Biochemist: This site offers a binder small alanine and glycine surfaces interspersed with charged side chains, next to an exposed stretch of backbone. How does a minibinder satisfy all of those? The target is a BON domain-containing protein from Ideonella sp.

Target sequence: MSFDREAGTDLLAANAASAAGDEVAAVVTPAALCRAIEARLGALGLRAEHLEVAFDPARSTVRVSGCAASQDTRERILLCCGNVRGVAAVDDRMTVVMPSEVSRWRFVQPGDTLARIASDLYRDARREQHLRAANQPLIGETDELQPGWLLRVPG

Starting binder: SKLELLIFDDPRAKIRIVAIYRDKPYTEEERKKIEKIIKEIEKKYGARIILEGNFLVLIFKKSVSLKKSLEAAKELLKKLNQ

A model of the two together, with the target as the first chain:
């Protein structure tokens, strides 16, 4: 699954022993990227049995494996793994306990709003809240979408 | 053991996540001590703190600045090292 490498959440690293606290770097190692993604998934309550995250820097690809309870959880994990700056693709090796219909995916274009995307893809702007719920926890309370994010479009 | 501080800071997201990674998991005794310190830091900084495996994860609303988020993480680390 392809993502925009130039979009997504910034990951920063800092030396935990630093007294200044201002030494924050934008560049992280592959191992630190994987640890950060795992920590973010945990913070957001996104669980999978035997969850493993690996990063291939040559292809800018996150590989994710594990067994999610539902397709909904699997897709939220993919959403959070791929919408990270520096990630161009997610290699999805996950399984699910309870299979269900897979979602569509849409890149955010300049000027997009959730209402416009809902109107385009569901022919019903009122489906905006359905679309918003499907993209938690990444979408904030404001509707200011960022071009290049890849959003989940559930059935 | 080595400690690493990782920050997800997206201005468009409604939360900031600061993760403290340790290369060894926390023991049961360490967890009991940590839970008291967690409660103090949560109250002082308005954070939610989760201990999972090798991670101490601090979750802030974006109204809490990056600077305060880092201060909270550093204070937590200082108290753990006493």
């Amino acid at each position: 699954m392809s993502f925009d490498r130039e979009a997504g959440t910034d990951l920063l690293a800092a030396n935990a022993a630093s007294a200044a606290g201002d030494e924050v770097a934008a560049v992280v190692t592959p191992a630190a990227l994987c640890r950060a993604i795992e920590a973010r998934l945990g913070a957001l309550g996104l669980r999978a049995e035997h969850l493993e995250v690996a990063f291939d820097p040559a292809r800018s690809t996150v590989r994710v494996s594990g067994c999610a309870a539902s397709q909904d959880t699997r897709e939220r994990i993919l959403l959070c793994c791929g919408n990270v700056r520096g990630v161009a693709a997610v290699d999805d090796r996950m399984t699910v306990v309870m299979p269900s219909e897979v979602s569509r995916w849409r890149f955010v274009q300049p000027g997009d709003t959730l209402a416009r995307i809902a109107s385009d893809l569901y022919r019903d702007a009122r489906r905006e809240q359905h679309l918003r719920a499907a993209n938690q926890p990444l979408i904030g309370e404001t509707d200011e979408l960022q071009p290049g994010w890849l959003l989940r479009v559930p059935g | 053991s080595k400690l690493e501080l990782l920050i997800f800071d997206d201005p468009r997201a409604k939360i900031r996540i600061v993760a403290i990674y340790r290369d060894k998991p926390y023991t049961e005794e360490e967890r009991k001590k940590i839970e008291k310190i967690i409660k103090e830091i949560e109250k002082k900084y308005g954070a939610r703190i989760i201990l999972e495996g090798n991670f101490l994860v601090l979750i802030f609303k974006k109204s809490v600045s990056l600077k305060k988020s880092l201060e909270a993480a550093k204070e937590l680390l200082k108290k753990l090292n006493q």

Structural biologist: The binder's first strand pairs with that backbone, while its sheet covers the target helix carrying Arg35 and Arg40. All structures and outcomes here are model predictions, so experiments could tell a different story.

Biochemist: The first step puts isoleucine in place of the binder's Leu5, alanine in place of Asp9 and glutamine in place of Glu52. Leu5 and Asp9 make backbone hydrogen bonds with target Ala14 and Asp10 respectively, and Glu52 forms a salt bridge with target Arg47.

Structural biologist: Predicted affinity increases, and this becomes the baseline. The binder shifts: Ile5 pairs with target Ala16, Ala9 pairs with Leu11, and Gln52 only grazes Gly42. The new strand alignment may fit better, but no substitution can be credited individually.

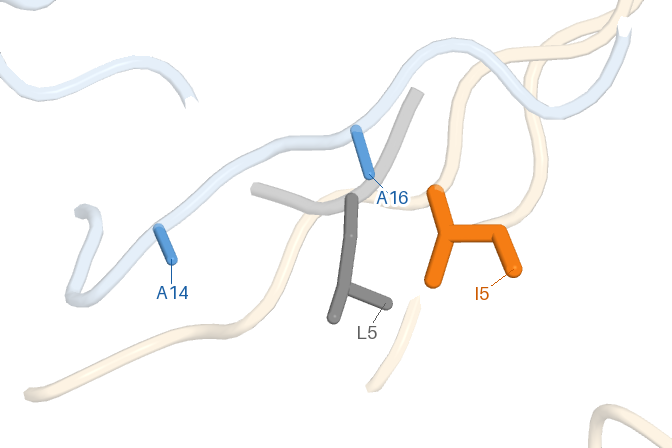
Isoleucine in place of Leu5 near target Ala14 and Ala16, with the old side chain gray, the new one orange and target residues blue. Dashes in these pictures mark polar contacts in a single prediction; the description keeps to bonds found in a majority of the models.

Biochemist: What about valine in place of Arg12, a loop residue lying against target Trp149?

Structural biologist: It scores above the baseline and is carried forward. The binder moves again, and Val12 contacts both Ile139 and Trp149 of the target. A shorter, uncharged side chain probably suits that hydrophobic patch.

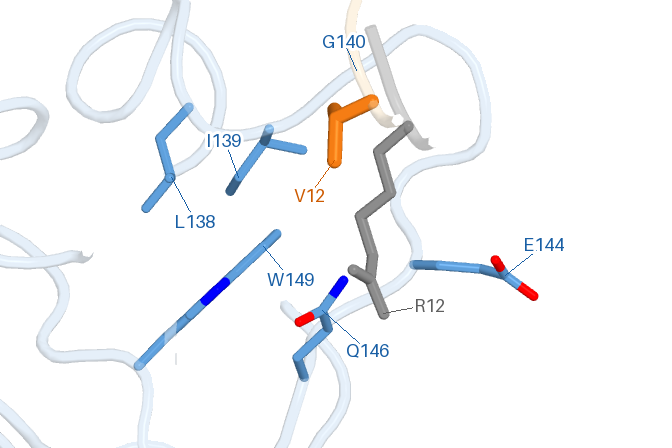
Valine in place of Arg12, with target Ile139, Gln146 and Trp149.

Biochemist: The binder's Asp10, in the first strand, forms a salt bridge with target Arg40. And with glutamate there?

Structural biologist: A large predicted loss, with no reliable placement of the binder. The charge is unchanged, so the extra methylene may spoil the geometry of the pair.

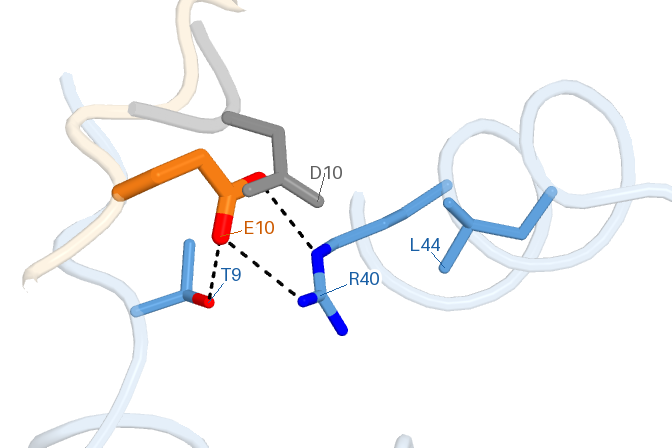
Glutamate in place of Asp10, with target Thr9, Arg40 and Leu44.

Biochemist: Now proline in place of the binder's loop residue Ala13, which brushes target Leu44, and glutamate in place of Lys67, which has no consistent partner.

Structural biologist: The pair scores far below the baseline. Pro13 meets target Gly140 and Glu67 stays unengaged, while the binder shifts and its Phe8, Asp10 and Ile17 all leave Arg40. Proline may reshape the loop, though either substitution could be responsible.

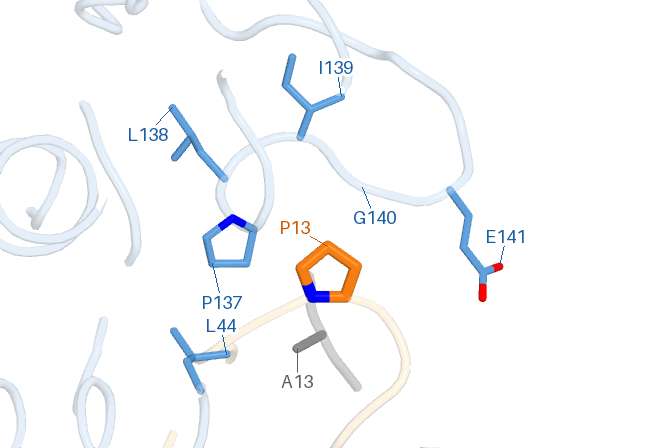
Proline in place of Ala13, with target Leu44, Ile139 and Gly140.

Biochemist: Ile59, in the fourth strand, rests on target Ala43. How does glutamine do in its place?

Structural biologist: Predicted affinity decreases sharply, and the binding arrangement becomes uncertain. An alanine methyl group offers an amide no hydrogen bond, which probably favors a nonpolar partner.

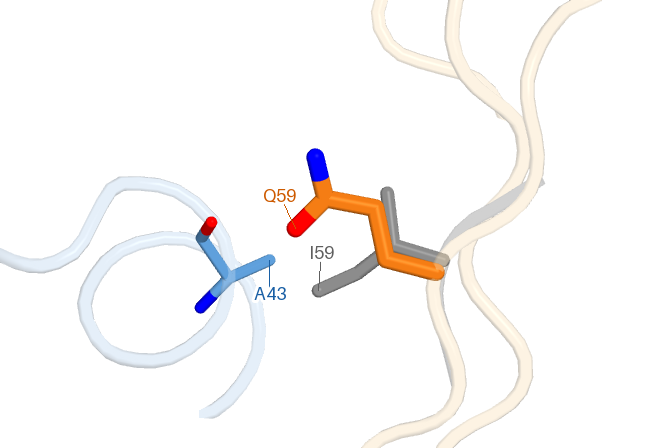
Glutamine in place of Ile59, beside target Ala43.

Biochemist: And glutamine in place of Tyr21, which lies against target Arg35 from the second strand?

Structural biologist: That brings a large predicted loss. Gln21 still touches Arg35, and the binder's Val57 loses target Ala39. Glutamine may be a weaker partner for arginine than an aromatic ring, but the contacts hardly explain so large a drop.

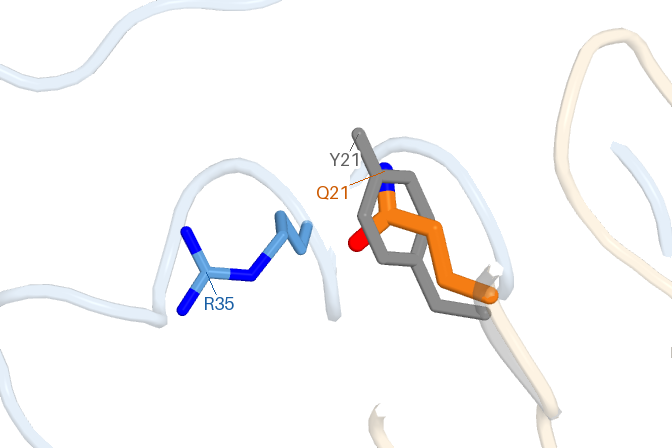
Glutamine in place of Tyr21, beside target Arg35.

Biochemist: In the third strand, Ile50 covers target Gly42. Suppose it becomes threonine.

Structural biologist: The variant scores well below the baseline. Thr50 only skims target Arg47, and the binder's Gln52 takes up contact with Gly42. Glycine has no side chain, so covering it may depend on isoleucine's reach and shape.

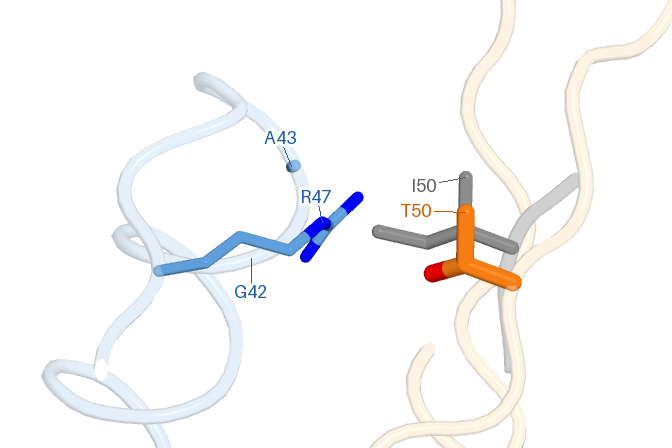
Threonine in place of Ile50, with target Gly42, Ala43 and Arg47.

Biochemist: Phe8, in the first strand, sits among target Leu11, Ala36, Ala39 and Arg40. What happens with tryptophan?

Structural biologist: Predicted affinity decreases steeply, and no dependable complex emerges. The larger indole probably does not fit the space between the target's strand and helix.

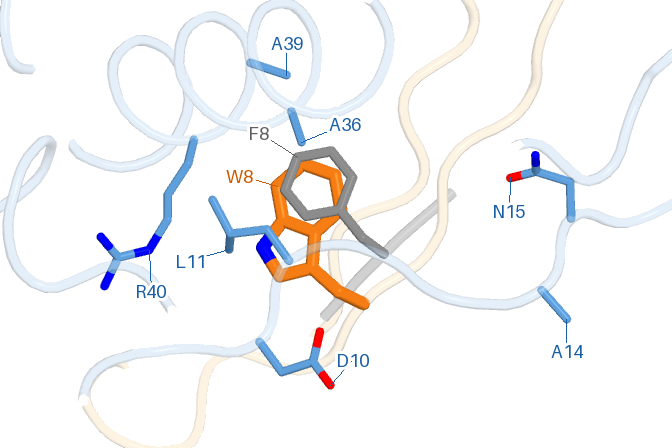
Tryptophan in place of Phe8, with target Leu11, Ala36, Ala39 and Arg40.

Biochemist: Back to Tyr21 and its contact with target Arg35, this time with aspartate in its place.

Structural biologist: It scores about level with the baseline, which stays. Asp21 forms a salt bridge with Arg35, and the binder's first strand gains contacts with target Ala25, Ala26 and Val28. Val57 loses Ala39, as with glutamine, so that loss alone cannot explain the earlier drop. Charge pairing may compensate for the missing ring.

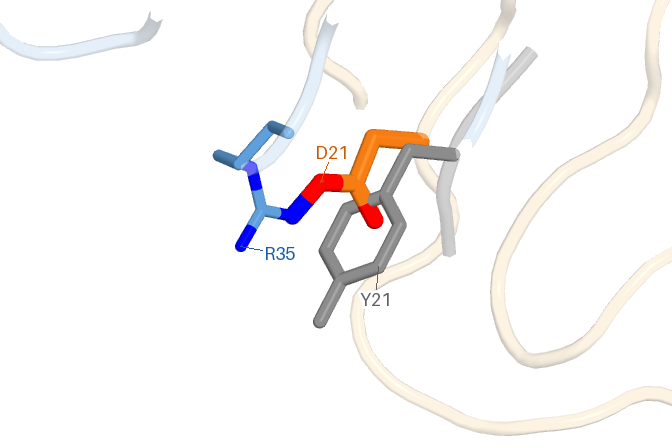
Aspartate in place of Tyr21, beside target Arg35.

Biochemist: Next come phenylalanine in place of Leu6, valine in place of Ile50 and tyrosine in place of Leu70. Leu6 touches target Arg35 and Ala36, Ile50 covers Gly42, and Leu70 has no regular contact.

Structural biologist: Together they give a large predicted loss. Phe6 keeps Arg35 but loses Ala36, Val50 leaves Gly42 and just brushes Arg47, and Tyr70 reaches target Val24. Looser packing over the helix is a plausible cause, though the effects cannot be separated.

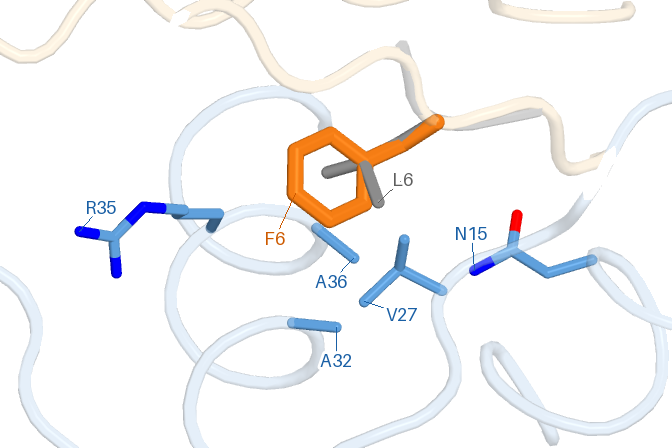
Phenylalanine in place of Leu6, with target Ala32, Arg35 and Ala36.

Biochemist: What of tryptophan in place of Leu6, methionine in place of Phe8 and glutamate in place of Asp10? Those binder residues line the target helix from Arg35 to Arg40.

Structural biologist: This scores far below the baseline, and the binder's position is unresolved. Glu10 alone already does that, so we learn little about the other two.

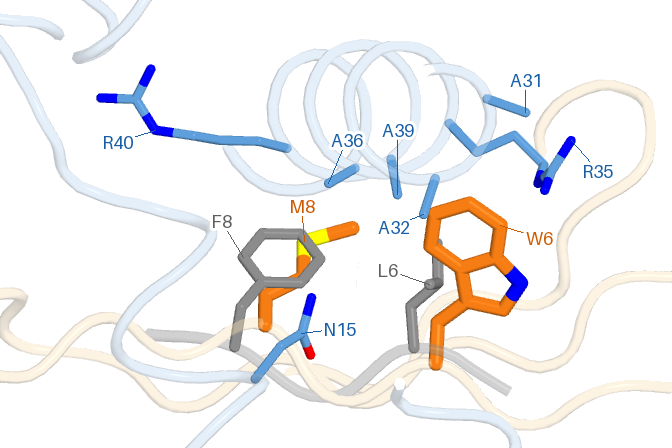
Tryptophan in place of Leu6 and methionine in place of Phe8, overlaid on the baseline pose, with target Arg35, Ala36 and Arg40.

Biochemist: Consider aspartate in place of Glu4, methionine in place of Phe8 and tryptophan in place of Phe55. Glu4 pairs with target Arg35, Phe8 sits between Leu11 and the helix, and Phe55 contacts Arg35, Glu38 and Ala39.

Structural biologist: Predicted affinity decreases greatly, leaving no trustworthy arrangement to inspect. A shorter acid, a lost ring and a larger ring could each disturb the fit.

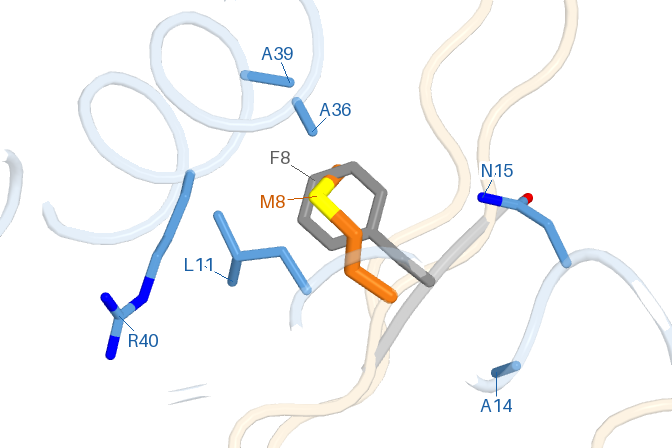
Methionine in place of Phe8, with target Leu11, Ala36, Ala39 and Arg40.

Biochemist: And alanine in place of the binder's Asp10, with lysine in place of Tyr21? The old residues meet target Arg40 and Arg35 respectively.

Structural biologist: The predicted loss is large, and the docking is uncertain. Alanine cannot form the salt bridge, and lysine would bring a positive charge near Arg35; either may contribute.

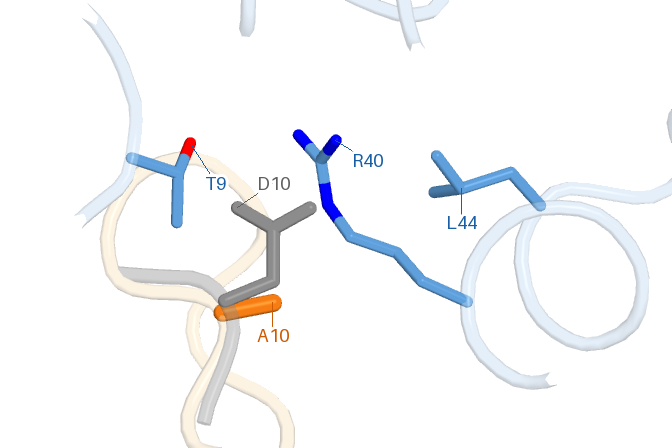
Alanine in place of Asp10, overlaid on the baseline pose, with target Thr9, Arg40 and Leu44.

Biochemist: How about tyrosine in place of Ile50, over target Gly42?

Structural biologist: It scores much below the baseline. Yet Tyr50 touches Gly42 and Ala43 and hydrogen-bonds to the target backbone at Ala39 and Ala43, while the binder's Val57 loses Ala39. The contacts do not readily explain the outcome; perhaps the ring crowds its neighbors.

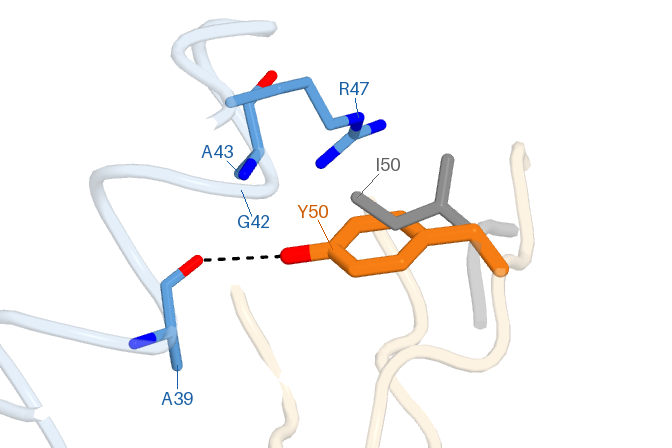
Tyrosine in place of Ile50, with target Ala39, Gly42, Ala43 and Arg47.

Biochemist: Suppose tryptophan goes in place of the binder's Asp10, the partner of target Arg40.

Structural biologist: Predicted affinity decreases heavily, with no well-defined binding mode. Indole can stack against arginine, but taken with the glutamate result, this suggests the position needs both a short side chain and a negative charge.

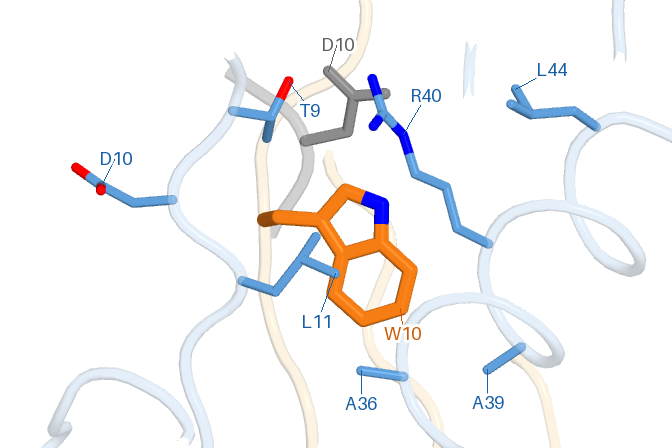
Tryptophan in place of Asp10, with target Thr9, Leu11, Arg40 and Leu44.

Biochemist: Now tyrosines in place of the binder's Phe8 and Asp10, which both touch target Arg40, and valine in place of Ile50, over Gly42.

Structural biologist: Another large predicted loss, and the binder cannot be placed with confidence. Giving up the aspartate is a likely contributor, but the tyrosine at position 8 cannot be judged separately, nor can the valine.

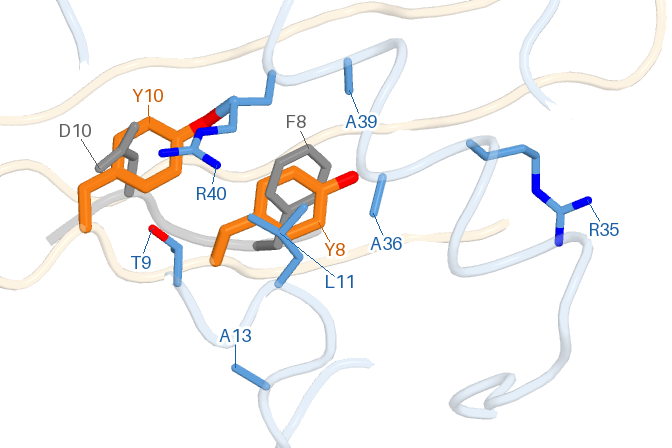
Tyrosines in place of Phe8 and Asp10, with target Leu11, Ala36, Ala39 and Arg40.

Biochemist: What about glutamine in place of Val12 and lysine in place of Leu66? Val12 rests on target Ile139 and Trp149, while Leu66, in the second helix, grazes Ser18.

Structural biologist: That is a large predicted gain, and it becomes the baseline. Gln12 keeps both contacts, and Lys66 forms a salt bridge with target Glu23. The binder's Ile5 and Lys74 gain contacts with Ala17 and Ala20, while Phe8 loses Ala39. The new charge pair is an attractive explanation, but neither substitution appears alone.

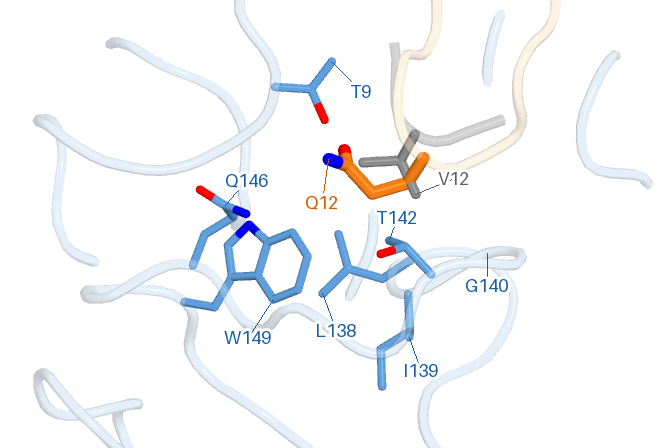
Glutamine in place of Val12, with target Ile139, Gln146 and Trp149.

Biochemist: The backbone of the binder's Ile7 hydrogen-bonds with target Asn15. And leucine in its place?

Structural biologist: It scores far below the new baseline. Leu7 only brushes target Leu12 and Ala13, and the backbone bond disappears, as does the one between Ile5 and target Ala17. Isoleucine's beta branching favors an extended strand, which may sustain the pairing.

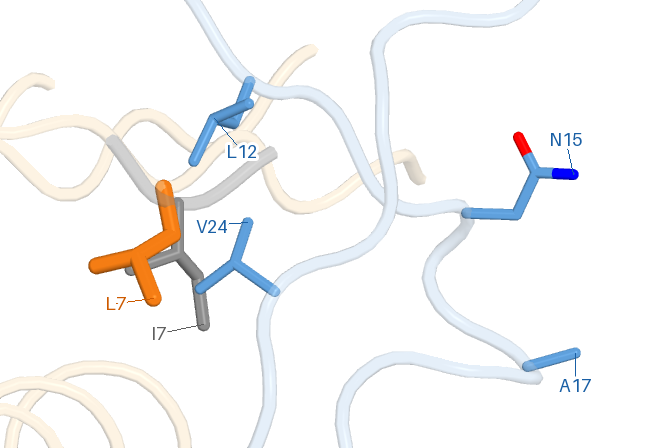
Leucine in place of Ile7, with target Leu12, Asn15, Ala17 and Val24.

Biochemist: Which design comes out best overall?

Structural biologist: The one carrying Ile5, Ala9, Gln12, Gln52 and Lys66. It scores far above the start, and its interface is predicted with confidence.

Final binder: SKLEILIFADPQAKIRIVAIYRDKPYTEEERKKIEKIIKEIEKKYGARIILQGNFLVLIFKKSVSKKKSLEAAKELLKKLNQ

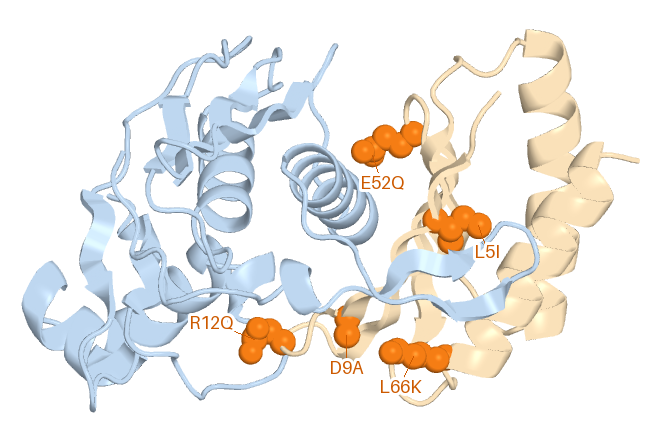
The whole final complex, with the target pale blue, the binder pale orange and side chains that differ from the start as orange spheres.

Biochemist: So what does this target want from a binder?

Structural biologist: The predictions favor an edge strand whose Ile5 and Ile7 pair with target Ala17 and Asn15. Over the target helix they favor closely fitted nonpolar residues: Phe8 by Leu11 and Ala36, Ile50 on Gly42 and Ile59 on Ala43, supported by Leu6, Ile17, Phe55 and Val57.

Around that core, they favor complementary charges, above all the binder's Asp10 against target Arg40. The best design also pairs its Glu4 with Arg35, Lys14 with Glu141 and Lys66 with Glu23. Binder position 21 accepts tyrosine or aspartate against Arg35, and position 12 does well with uncharged valine or glutamine beside Ile139 and Trp149.

They argue against replacing Asp10, enlarging Phe8, putting leucine at 7, glutamine at 21 or 59, or threonine or tyrosine at 50. Even conservative substitutions can be costly here, and added contacts do not guarantee a predicted gain.